# Interface changes in a nanobody designed against SepF

The target is SepF, a bacterial cell division protein, here from Synechococcales. The modelled site consists mainly of a helix and the strand that follows it.

Target sequence: MFASQYSPLEIVLLKPERIEEMEQAVQWLQRHSTVVVDMALLDDSNAQRFIDFLSGAVWSLDGSIQRVSDEVIVAAPMAIRLTSGSEAETEI

Starting nanobody sequence: QLQLVESGGGLVQAGGSLRLSCTASGSISVAGWFRQGPGKEREFVAYIAIYGGFTYYADSVKGRFTISRDNAKNTLYLQMNSLKSEDTAVYYCAAAPSWEDGNRVWGKGTRVTVSS

Folding the sequences together gives this model.
Amino acid sequence: MFASQYSPLEIVLLKPERIEEMEQAVQWLQRHSTVVVDMALLDDSNAQRFIDFLSGAVWSLDGSIQRVSDEVIVAAPMAIRLTSGSEAETEI
Amino acid sequence: QLQLVESGGGLVQAGGSLRLSCTASGSISVAGWFRQGPGKEREFVAYIAIYGGFTYYADSVKGRFTISRDNAKNTLYLQMNSLKSEDTAVYYCAAAPSWEDGNRVWGKGTRVTVSS
Repeated sequence: MFASQYSPLEIVLLKPERIEEMEQAVQWLQRHSTVVVDMALLDDSNAQRFIDFLSGAVWSLDGSIQRVSDEVIVAAPMAIRLTSGSEAETEI
Repeated sequence: QLQLVESGGGLVQAGGSLRLSCTASGSISVAGWFRQGPGKEREFVAYIAIYGGFTYYADSVKGRFTISRDNAKNTLYLQMNSLKSEDTAVYYCAAAPSWEDGNRVWGKGTRVTVSS
């Protein structure tokens, strides 16, 4: 059981097929979950819109967001720090 | 170059309502409303996705405030209902053209005073 001042250690993995699924990603963030989004099924325009939307939500929630690869991003709530550097392929 | 013009602030009695507006002069990808009460840090109020219509709110205003937009006018609104004295603040519209842009643009703010 987790303390109330920290988000649950829940990581939600999403592979959206439609841009409208960006709303679900934000809902998970609002519930203090970390979200990993694989945008491989979105075209380039919608992938950018997804990133912009999720970045705005992160901005408003004092969370963090990082690009893992061309098609994968991670967004985390305030209590969770995203740190790059476990492997060279995470370099941006 | 990107400019935000806020309006609609004023004095209102507790329990009353007020509608704020923010008109953007150019393309934006993230936008929202923030506020700063006397002696406090600026805090998040509400966010709306400019191209998707998704909204969310700070817990302190949820159920009382509604953010919306008018696509034809490139204008964001904040409808504030059931106002309380703790809602007294300068309200700022904020936006950025891209999430990668570190330069967030802010309006000059509009003052809302809620008297009891």

The target helix presents Ile51, Asp52, Phe53, Gly56 and Trp59, and the strand includes Ile65 and Arg67. All structures and binding effects described here are computed rather than measured.

Numbering is sequential along each chain and follows no antibody scheme. Every change is in the binder, and each mutant is compared with its parent, the best design up to that point. Changes are kept only where stated.

## Lysine in place of Arg104

Arg104 lies near the end of the third binding loop, CDR3, with unknown contacts because the starting design cannot be placed reliably on SepF. Our calculations indicate that lysine here is roughly neutral toward complex formation. The change preserves the positive charge, and the placement stays uncertain.

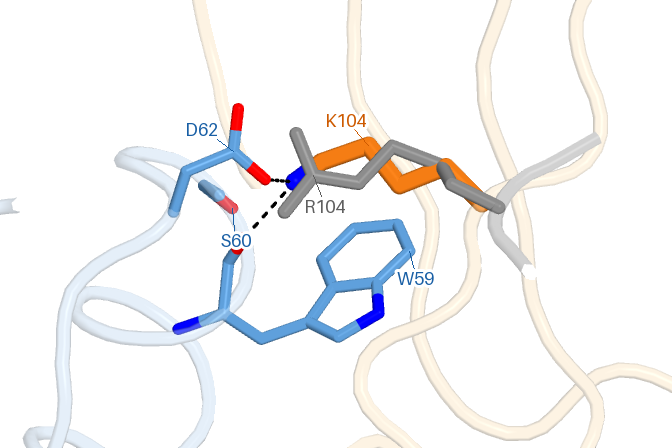
Lysine in place of Arg104 near target Trp59, Ser60 and Asp62, with the old side chain overlaid in gray, the new one in orange and target residues in blue. Dashes in these pictures mark polar contacts in a single prediction; the description keeps to bonds found in a majority of the models.

## Glutamate in place of Tyr47

An acid replaces the aromatic Tyr47, just before CDR2, whose contacts are also undefined. The predicted binding outlook is likely negative. No reliable pose emerges to explain this, though losing the ring may matter.

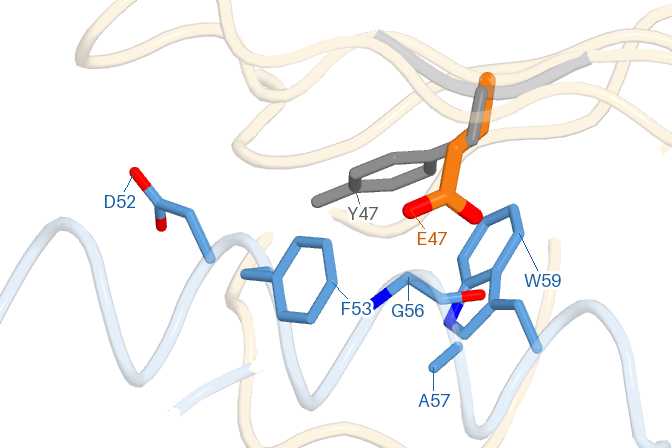
Glutamate overlaid on Tyr47, with target Asp52, Phe53, Gly56 and Trp59.

## Aspartate in place of Tyr56

Tyr56 follows CDR2 and has no assignable contacts in the parent. The predicted affinity with aspartate about equals the parent's. Asp56 forms no consistent contact with the target.

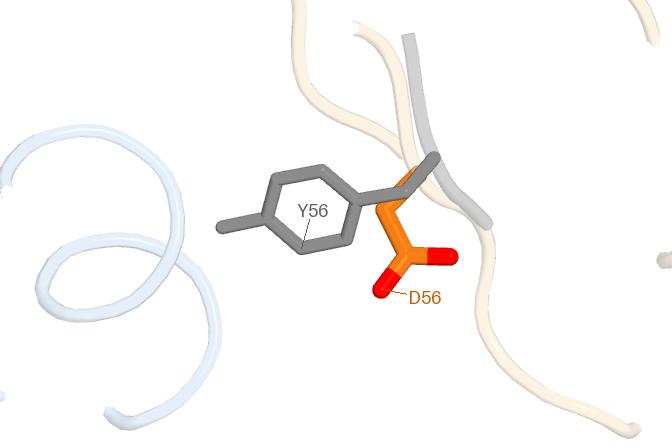
Aspartate overlaid on Tyr56, with no target residue close enough to draw.

## Tryptophan in place of Ser29 and asparagine in place of Tyr47

This mutant adds a ring in CDR1 and removes one before CDR2, both at positions without defined contacts. Our calculations indicate that the pair has little effect on complex formation. The pose remains unresolved, and the two effects cannot be separated.

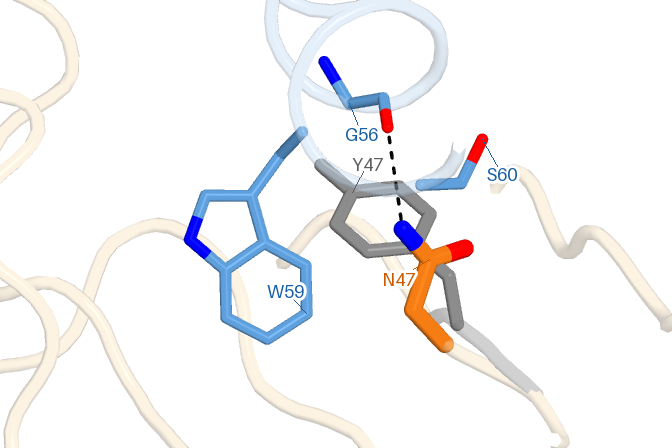
Asparagine overlaid on Tyr47, with target Gly56, Trp59 and Ser60.

## Isoleucine in place of Ala95 and valine in place of Arg104

Branched hydrophobic side chains enter both ends of CDR3, where the parent's contacts are unknown. The computed outlook for binding is likely negative. The mutant has no dependable pose either, leaving the cause open.

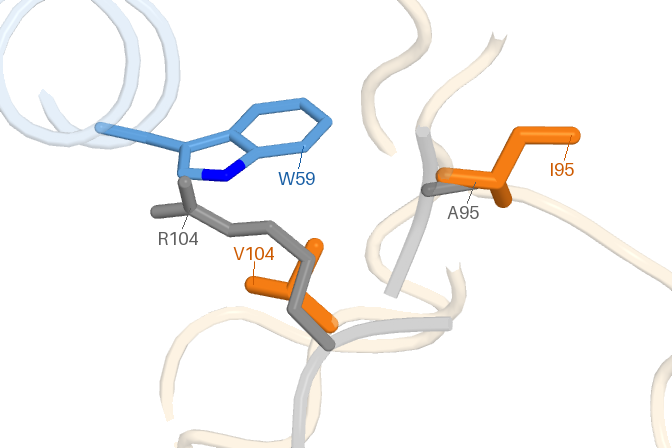
Isoleucine and valine overlaid on Ala95 and Arg104, with target Trp59.

## Serine in place of Asp101

A small neutral side chain replaces an acid in CDR3 that has no defined partner. The predicted affinity conferred by serine exceeds that of the parent, and this mutant becomes the new parent.

The binder can now be placed on SepF, although Ser101 itself makes no persistent contact. Removing the charge may help the loop settle, but the contacts do not establish this.

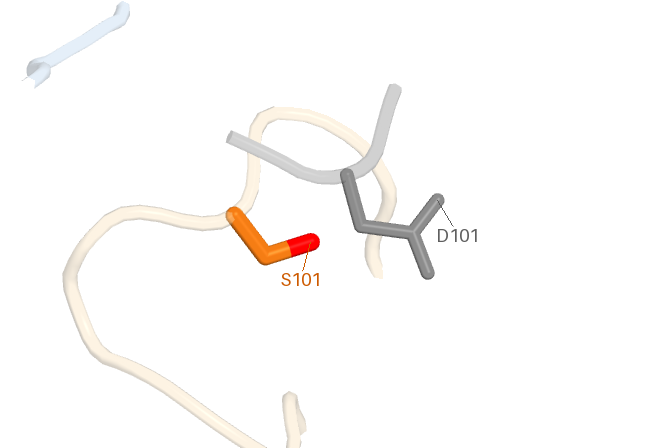
Serine overlaid on Asp101, with no target residue close enough to draw.

## Aspartate in place of Gly32

Gly32, just after CDR1, only grazes target Trp59. Our calculations indicate that aspartate strongly disfavors complex formation. The binder loses its defined pose, plausibly because a charged side chain is hard to accommodate beside the target's indole ring.

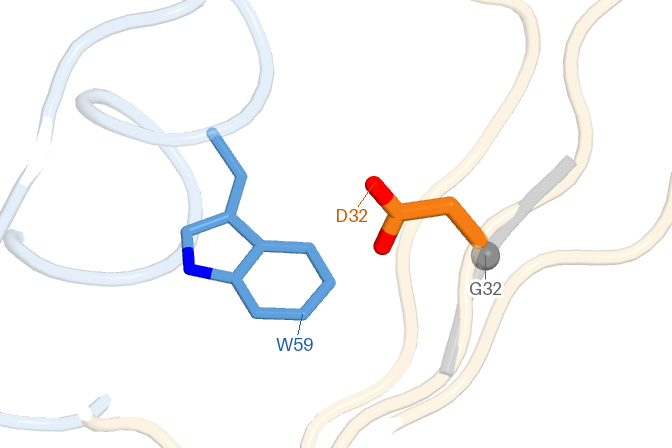
Aspartate in place of Gly32, with target Trp59.

## Alanine in place of Gly32

Alanine adds a single methyl group where the glycine brushes target Trp59. The predicted binding outlook is likely negative.

Binder Ala32 and Ala96 now rest against Trp59, but binder Phe44 and Ala94 lose it, and binder Tyr56 leaves target Ala57. Both results at this position suggest that glycine leaves room for the indole to seat.

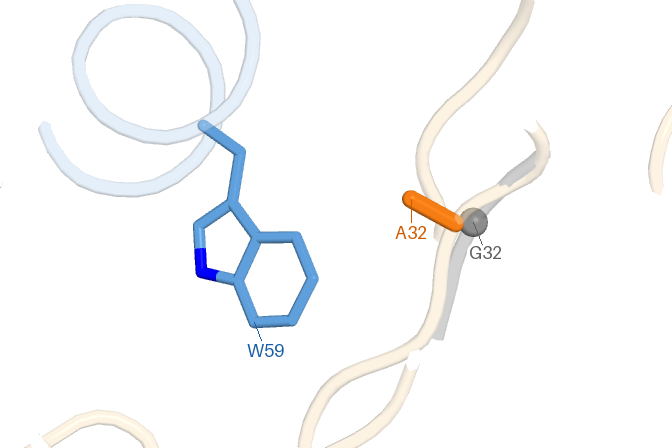
Alanine in place of Gly32, with target Trp59.

## Phenylalanine in place of both Trp99 and Arg104

In CDR3, Trp99 lies against target Ile51, Ile65, Arg67 and Ile73, while Arg104 touches target Trp59 and forms a salt bridge with target Asp62. The modelled affinity with two phenylalanines trails that of the parent.

Phe99 no longer reaches Ile73, and Phe104 keeps Trp59 without the salt bridge. Either loss could outweigh a new hydrogen bond from binder Tyr47 to the target Asp52 backbone.

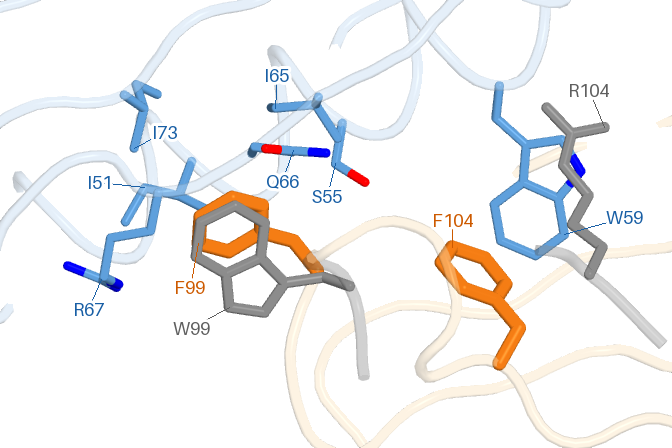
Phenylalanines in place of Trp99 and Arg104, with target Ile51, Trp59, Ile65, Arg67 and Ile73.

## Tryptophan in place of Phe54 and histidine in place of Glu100

Phe54, in CDR2, contacts target Asp52 and Phe53, and Glu100, in CDR3, forms a salt bridge with target Arg67. Our calculations indicate that the two changes disfavor complex formation.

Trp54 trades Asp52 for target Met22, and His100 touches Arg67 without the charge pairing. Binder Val30 and Tyr47 gain helix contacts, but binder Trp99 loses target Ile65 and binder Arg104 loses its salt bridge. The larger ring, the lost charge or both may be responsible.

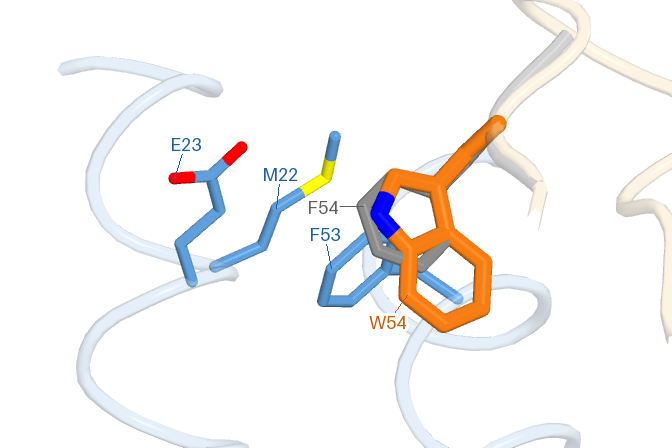
Tryptophan overlaid on Phe54, with target Met22, Glu23 and Phe53.

## Tyrosine in place of Phe54

This change adds a hydroxyl to the ring that meets target Asp52 and Phe53. Its computed binding outlook is likely negative. The mutant cannot be placed with confidence, perhaps because a longer, more polar ring fits poorly here.

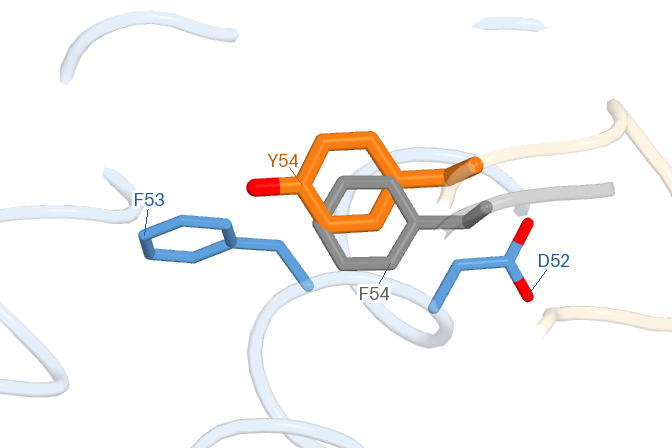
Tyrosine in place of Phe54, with target Asp52 and Phe53.

## Tyrosine in place of Arg104

A neutral ring replaces the arginine that contacts target Trp59 and Asp62. The predicted affinity trails the parent's by a wide margin. No reliable pose remains, suggesting that a ring cannot stand in for a flexible cation beside the indole.

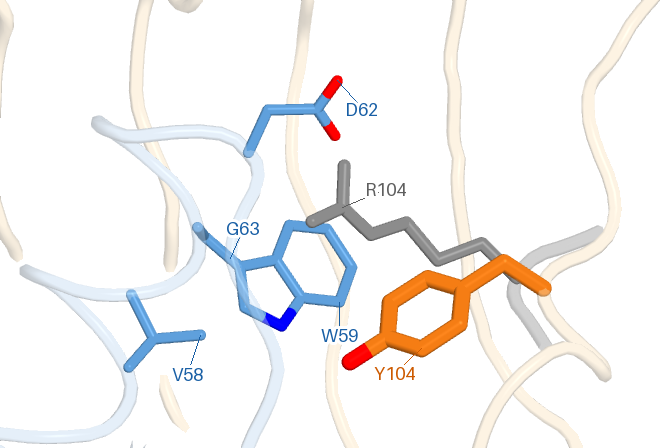
Tyrosine in place of Arg104, laid onto the parent's pose with target Val58, Trp59 and Asp62.

## Asparagine in place of Arg104

A short neutral amide replaces the same arginine beside target Trp59 and Asp62. Our calculations indicate that it strongly disfavors complex formation. The pose is again undefined. Since lysine is tolerated in the starting design, length and positive charge probably matter more than polarity alone.

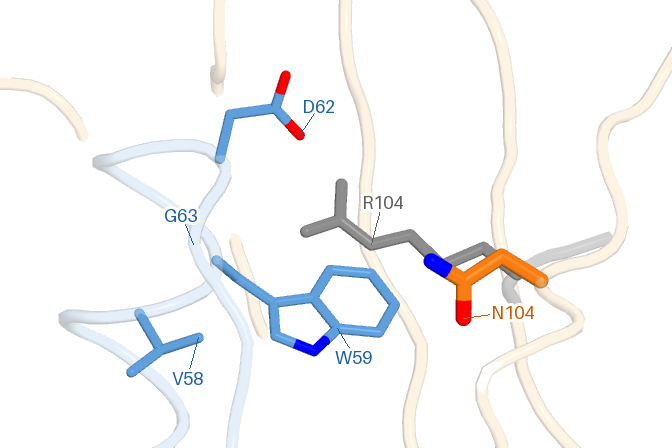
Asparagine in place of Arg104, laid onto the parent's pose with target Val58, Trp59 and Asp62.

## Valine in place of Phe54

A smaller, branched side chain replaces the ring against target Asp52 and Phe53. The predicted binding outlook is strongly positive, and valine is carried forward with Ser101.

Val54 keeps both contacts. Binder Tyr47 gains hydrogen bonds to target Ser55 and the Asp52 backbone, and binder Tyr56 reaches Phe53. The compact residue probably lets its neighbors sit closer to the helix. The gain comes despite binder Glu100 losing its packing against target Arg67 and binder Arg104 losing its salt bridge.

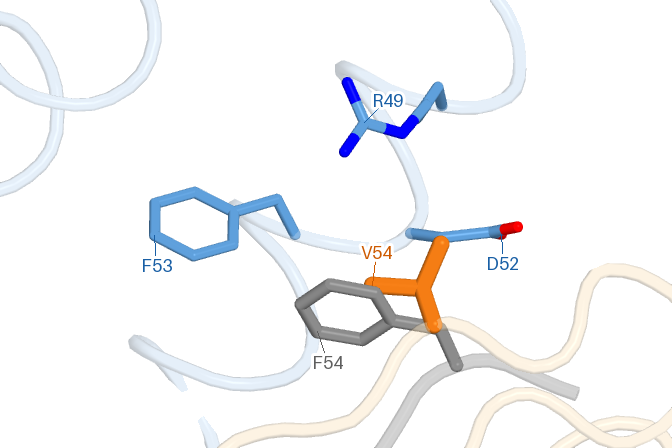
Valine in place of Phe54, with target Arg49, Asp52 and Phe53.

## Aspartate in place of Val30 and isoleucine in place of Pro97

Val30, in CDR1, touches target Trp59, whereas Pro97, in CDR3, has no lasting contact. The computed affinity with this pair falls short of the parent's.

Asp30 still meets Trp59, and Ile97 finds no steady partner. Binder Tyr47 loses both hydrogen bonds, while binder Tyr56 exchanges contact with target Ser60 for a hydrogen bond to the target Phe53 backbone. Either charge beside the indole or a looser loop could explain the result.

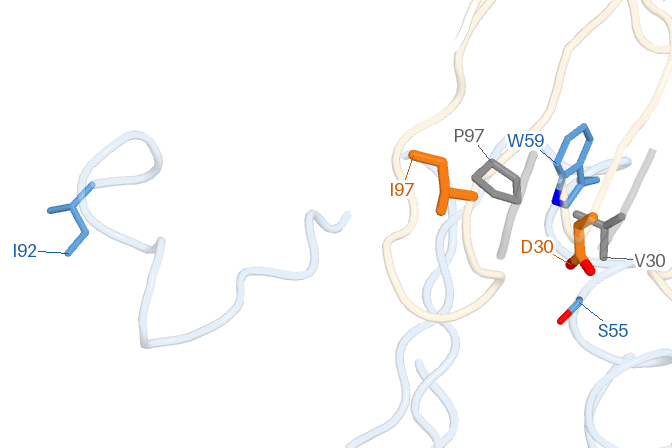
Aspartate and isoleucine in place of Val30 and Pro97, with target Ser55, Trp59 and Ile92.

## Valine in place of Trp99

In this parent, Trp99 spans target Ile51, Ile65, Gln66, Arg67 and Ile73. Our calculations indicate that valine is about neutral toward complex formation, so tryptophan stays. Val99 touches only target Ile51 and Ser55, which suggests that the indole's broad reach is dispensable.

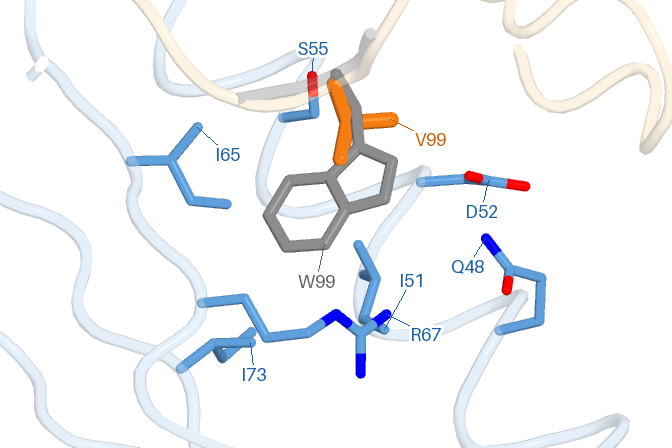
Valine in place of Trp99, with target Ile51, Ser55, Ile65, Arg67 and Ile73.

## Leucine in place of Ala94 and lysine in place of Arg104

Ala94 and Arg104 contact target Trp59 from opposite ends of CDR3. The modelled binding outlook for the two changes is strongly negative.

Both new residues still touch Trp59, but binder Tyr47 loses its hydrogen bond to target Ser55. Crowding by leucine is a plausible cause, although lysine's earlier neutral result comes from a different parent.

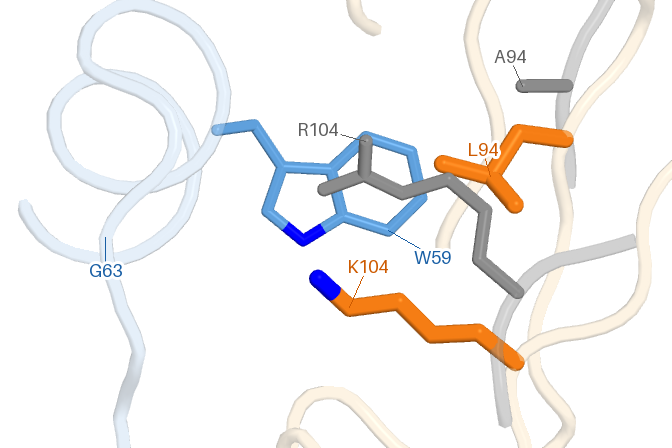
Leucine and lysine in place of Ala94 and Arg104, with target Trp59 and Gly63.

## Leucine in place of Gly52 and tyrosine in place of Val54

In CDR2, Gly52 skims target Asp52, and Val54 lies against target Asp52 and Phe53. The predicted affinity with both positions enlarged falls far below the parent's.

Leu52 reaches target Arg49 and hydrogen bonds through its backbone to Asp52, while Tyr54 keeps valine's partners. Binder Tyr51 meets target Gln48, and binder Arg42 and Arg104 form salt bridges with target Asp62. However, binder Tyr47 loses both hydrogen bonds, so the added bulk may shift the binder on the helix.

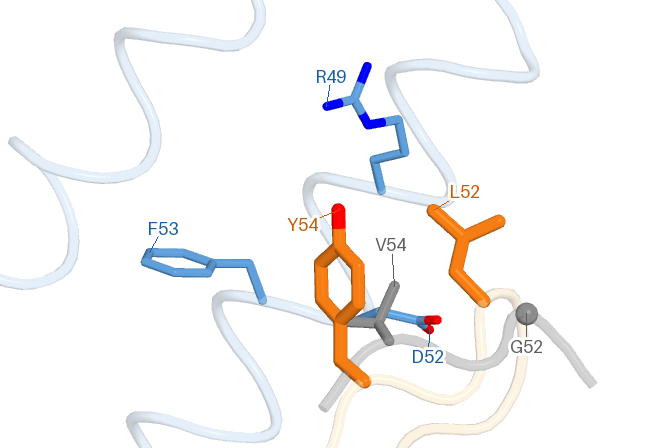
Leucine and tyrosine in place of Gly52 and Val54, with target Arg49, Asp52 and Phe53.

## Phenylalanine in place of Tyr47 and threonine in place of Gly52

Tyr47 covers target Ser55, Gly56 and Trp59 and hydrogen bonds to Ser55 and the target Asp52 backbone, while Gly52 scarcely reaches Asp52. Our calculations indicate that the pair of changes favors complex formation, and both are kept.

Phe47 retains the ring contacts without the hydrogen bonds. Thr52 touches target Gln48 and hydrogen bonds to Asp52, and binder Val54 gains target Arg49. Threonine may compensate for the missing hydroxyl, but neither change is tested alone.

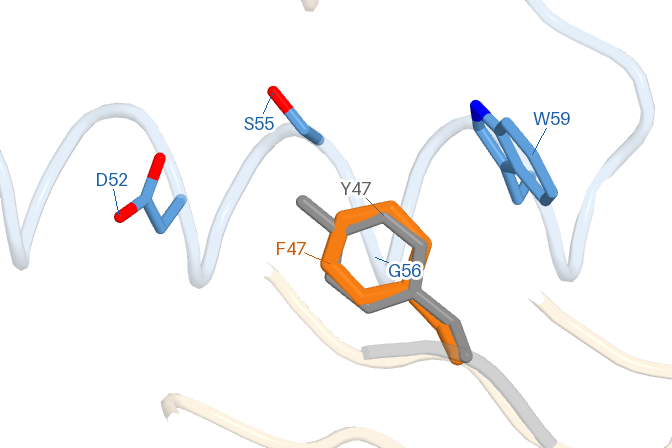
Phenylalanine in place of Tyr47, with target Asp52, Ser55, Gly56 and Trp59.

## The design with Phe47, Thr52, Val54 and Ser101

The best design overall carries these four changes. It has a confidently modelled interface and is predicted to bind far better than the start.

Final sequence: QLQLVESGGGLVQAGGSLRLSCTASGSISVAGWFRQGPGKEREFVAFIAIYTGVTYYADSVKGRFTISRDNAKNTLYLQMNSLKSEDTAVYYCAAAPSWESGNRVWGKGTRVTVSS

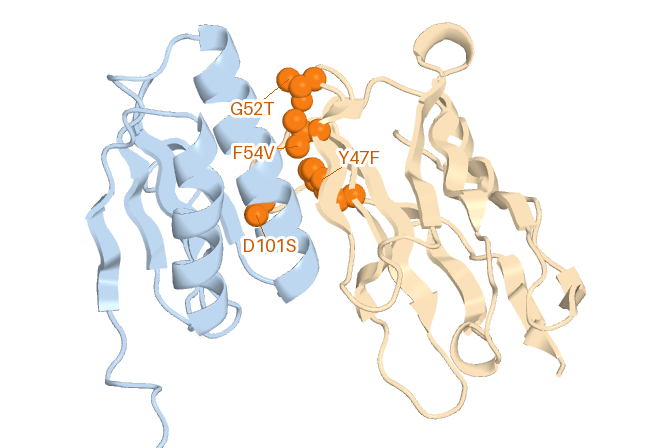
The whole final complex, with SepF in pale blue, the binder in pale orange and the side chains that differ from the start as orange spheres.

## What the predictions favor against SepF

The predictions favor a largely hydrophobic pocket around target Trp59, formed by binder Val30, Phe34, Phe44, Phe47, Ala94 and Arg104. They prefer glycine at binder position 32 and a long, positive side chain at 104, although its salt bridge need not persist.

Along the target helix, they favor an aromatic ring at binder position 47, paired with a small hydrogen-bonding residue at 52, and a compact hydrophobic residue at 54. Binder Tyr56 extends this surface over target Val26, Phe53, Gly56, Ala57 and Ser60.

At the target strand, binder Trp99 covers an isoleucine-rich patch, though valine fares about as well. In the final model, binder Glu100 hydrogen bonds to the target Arg67 backbone, and binder Ser101, preferred over aspartate, hydrogen bonds to target Ile65 and Gln66.

The predictions argue against alanine or aspartate at binder position 32, aromatic rings at 54 and neutral replacements at 104. Bulk at 94 and an acid at 30 are also suspect, on the weaker evidence of paired changes.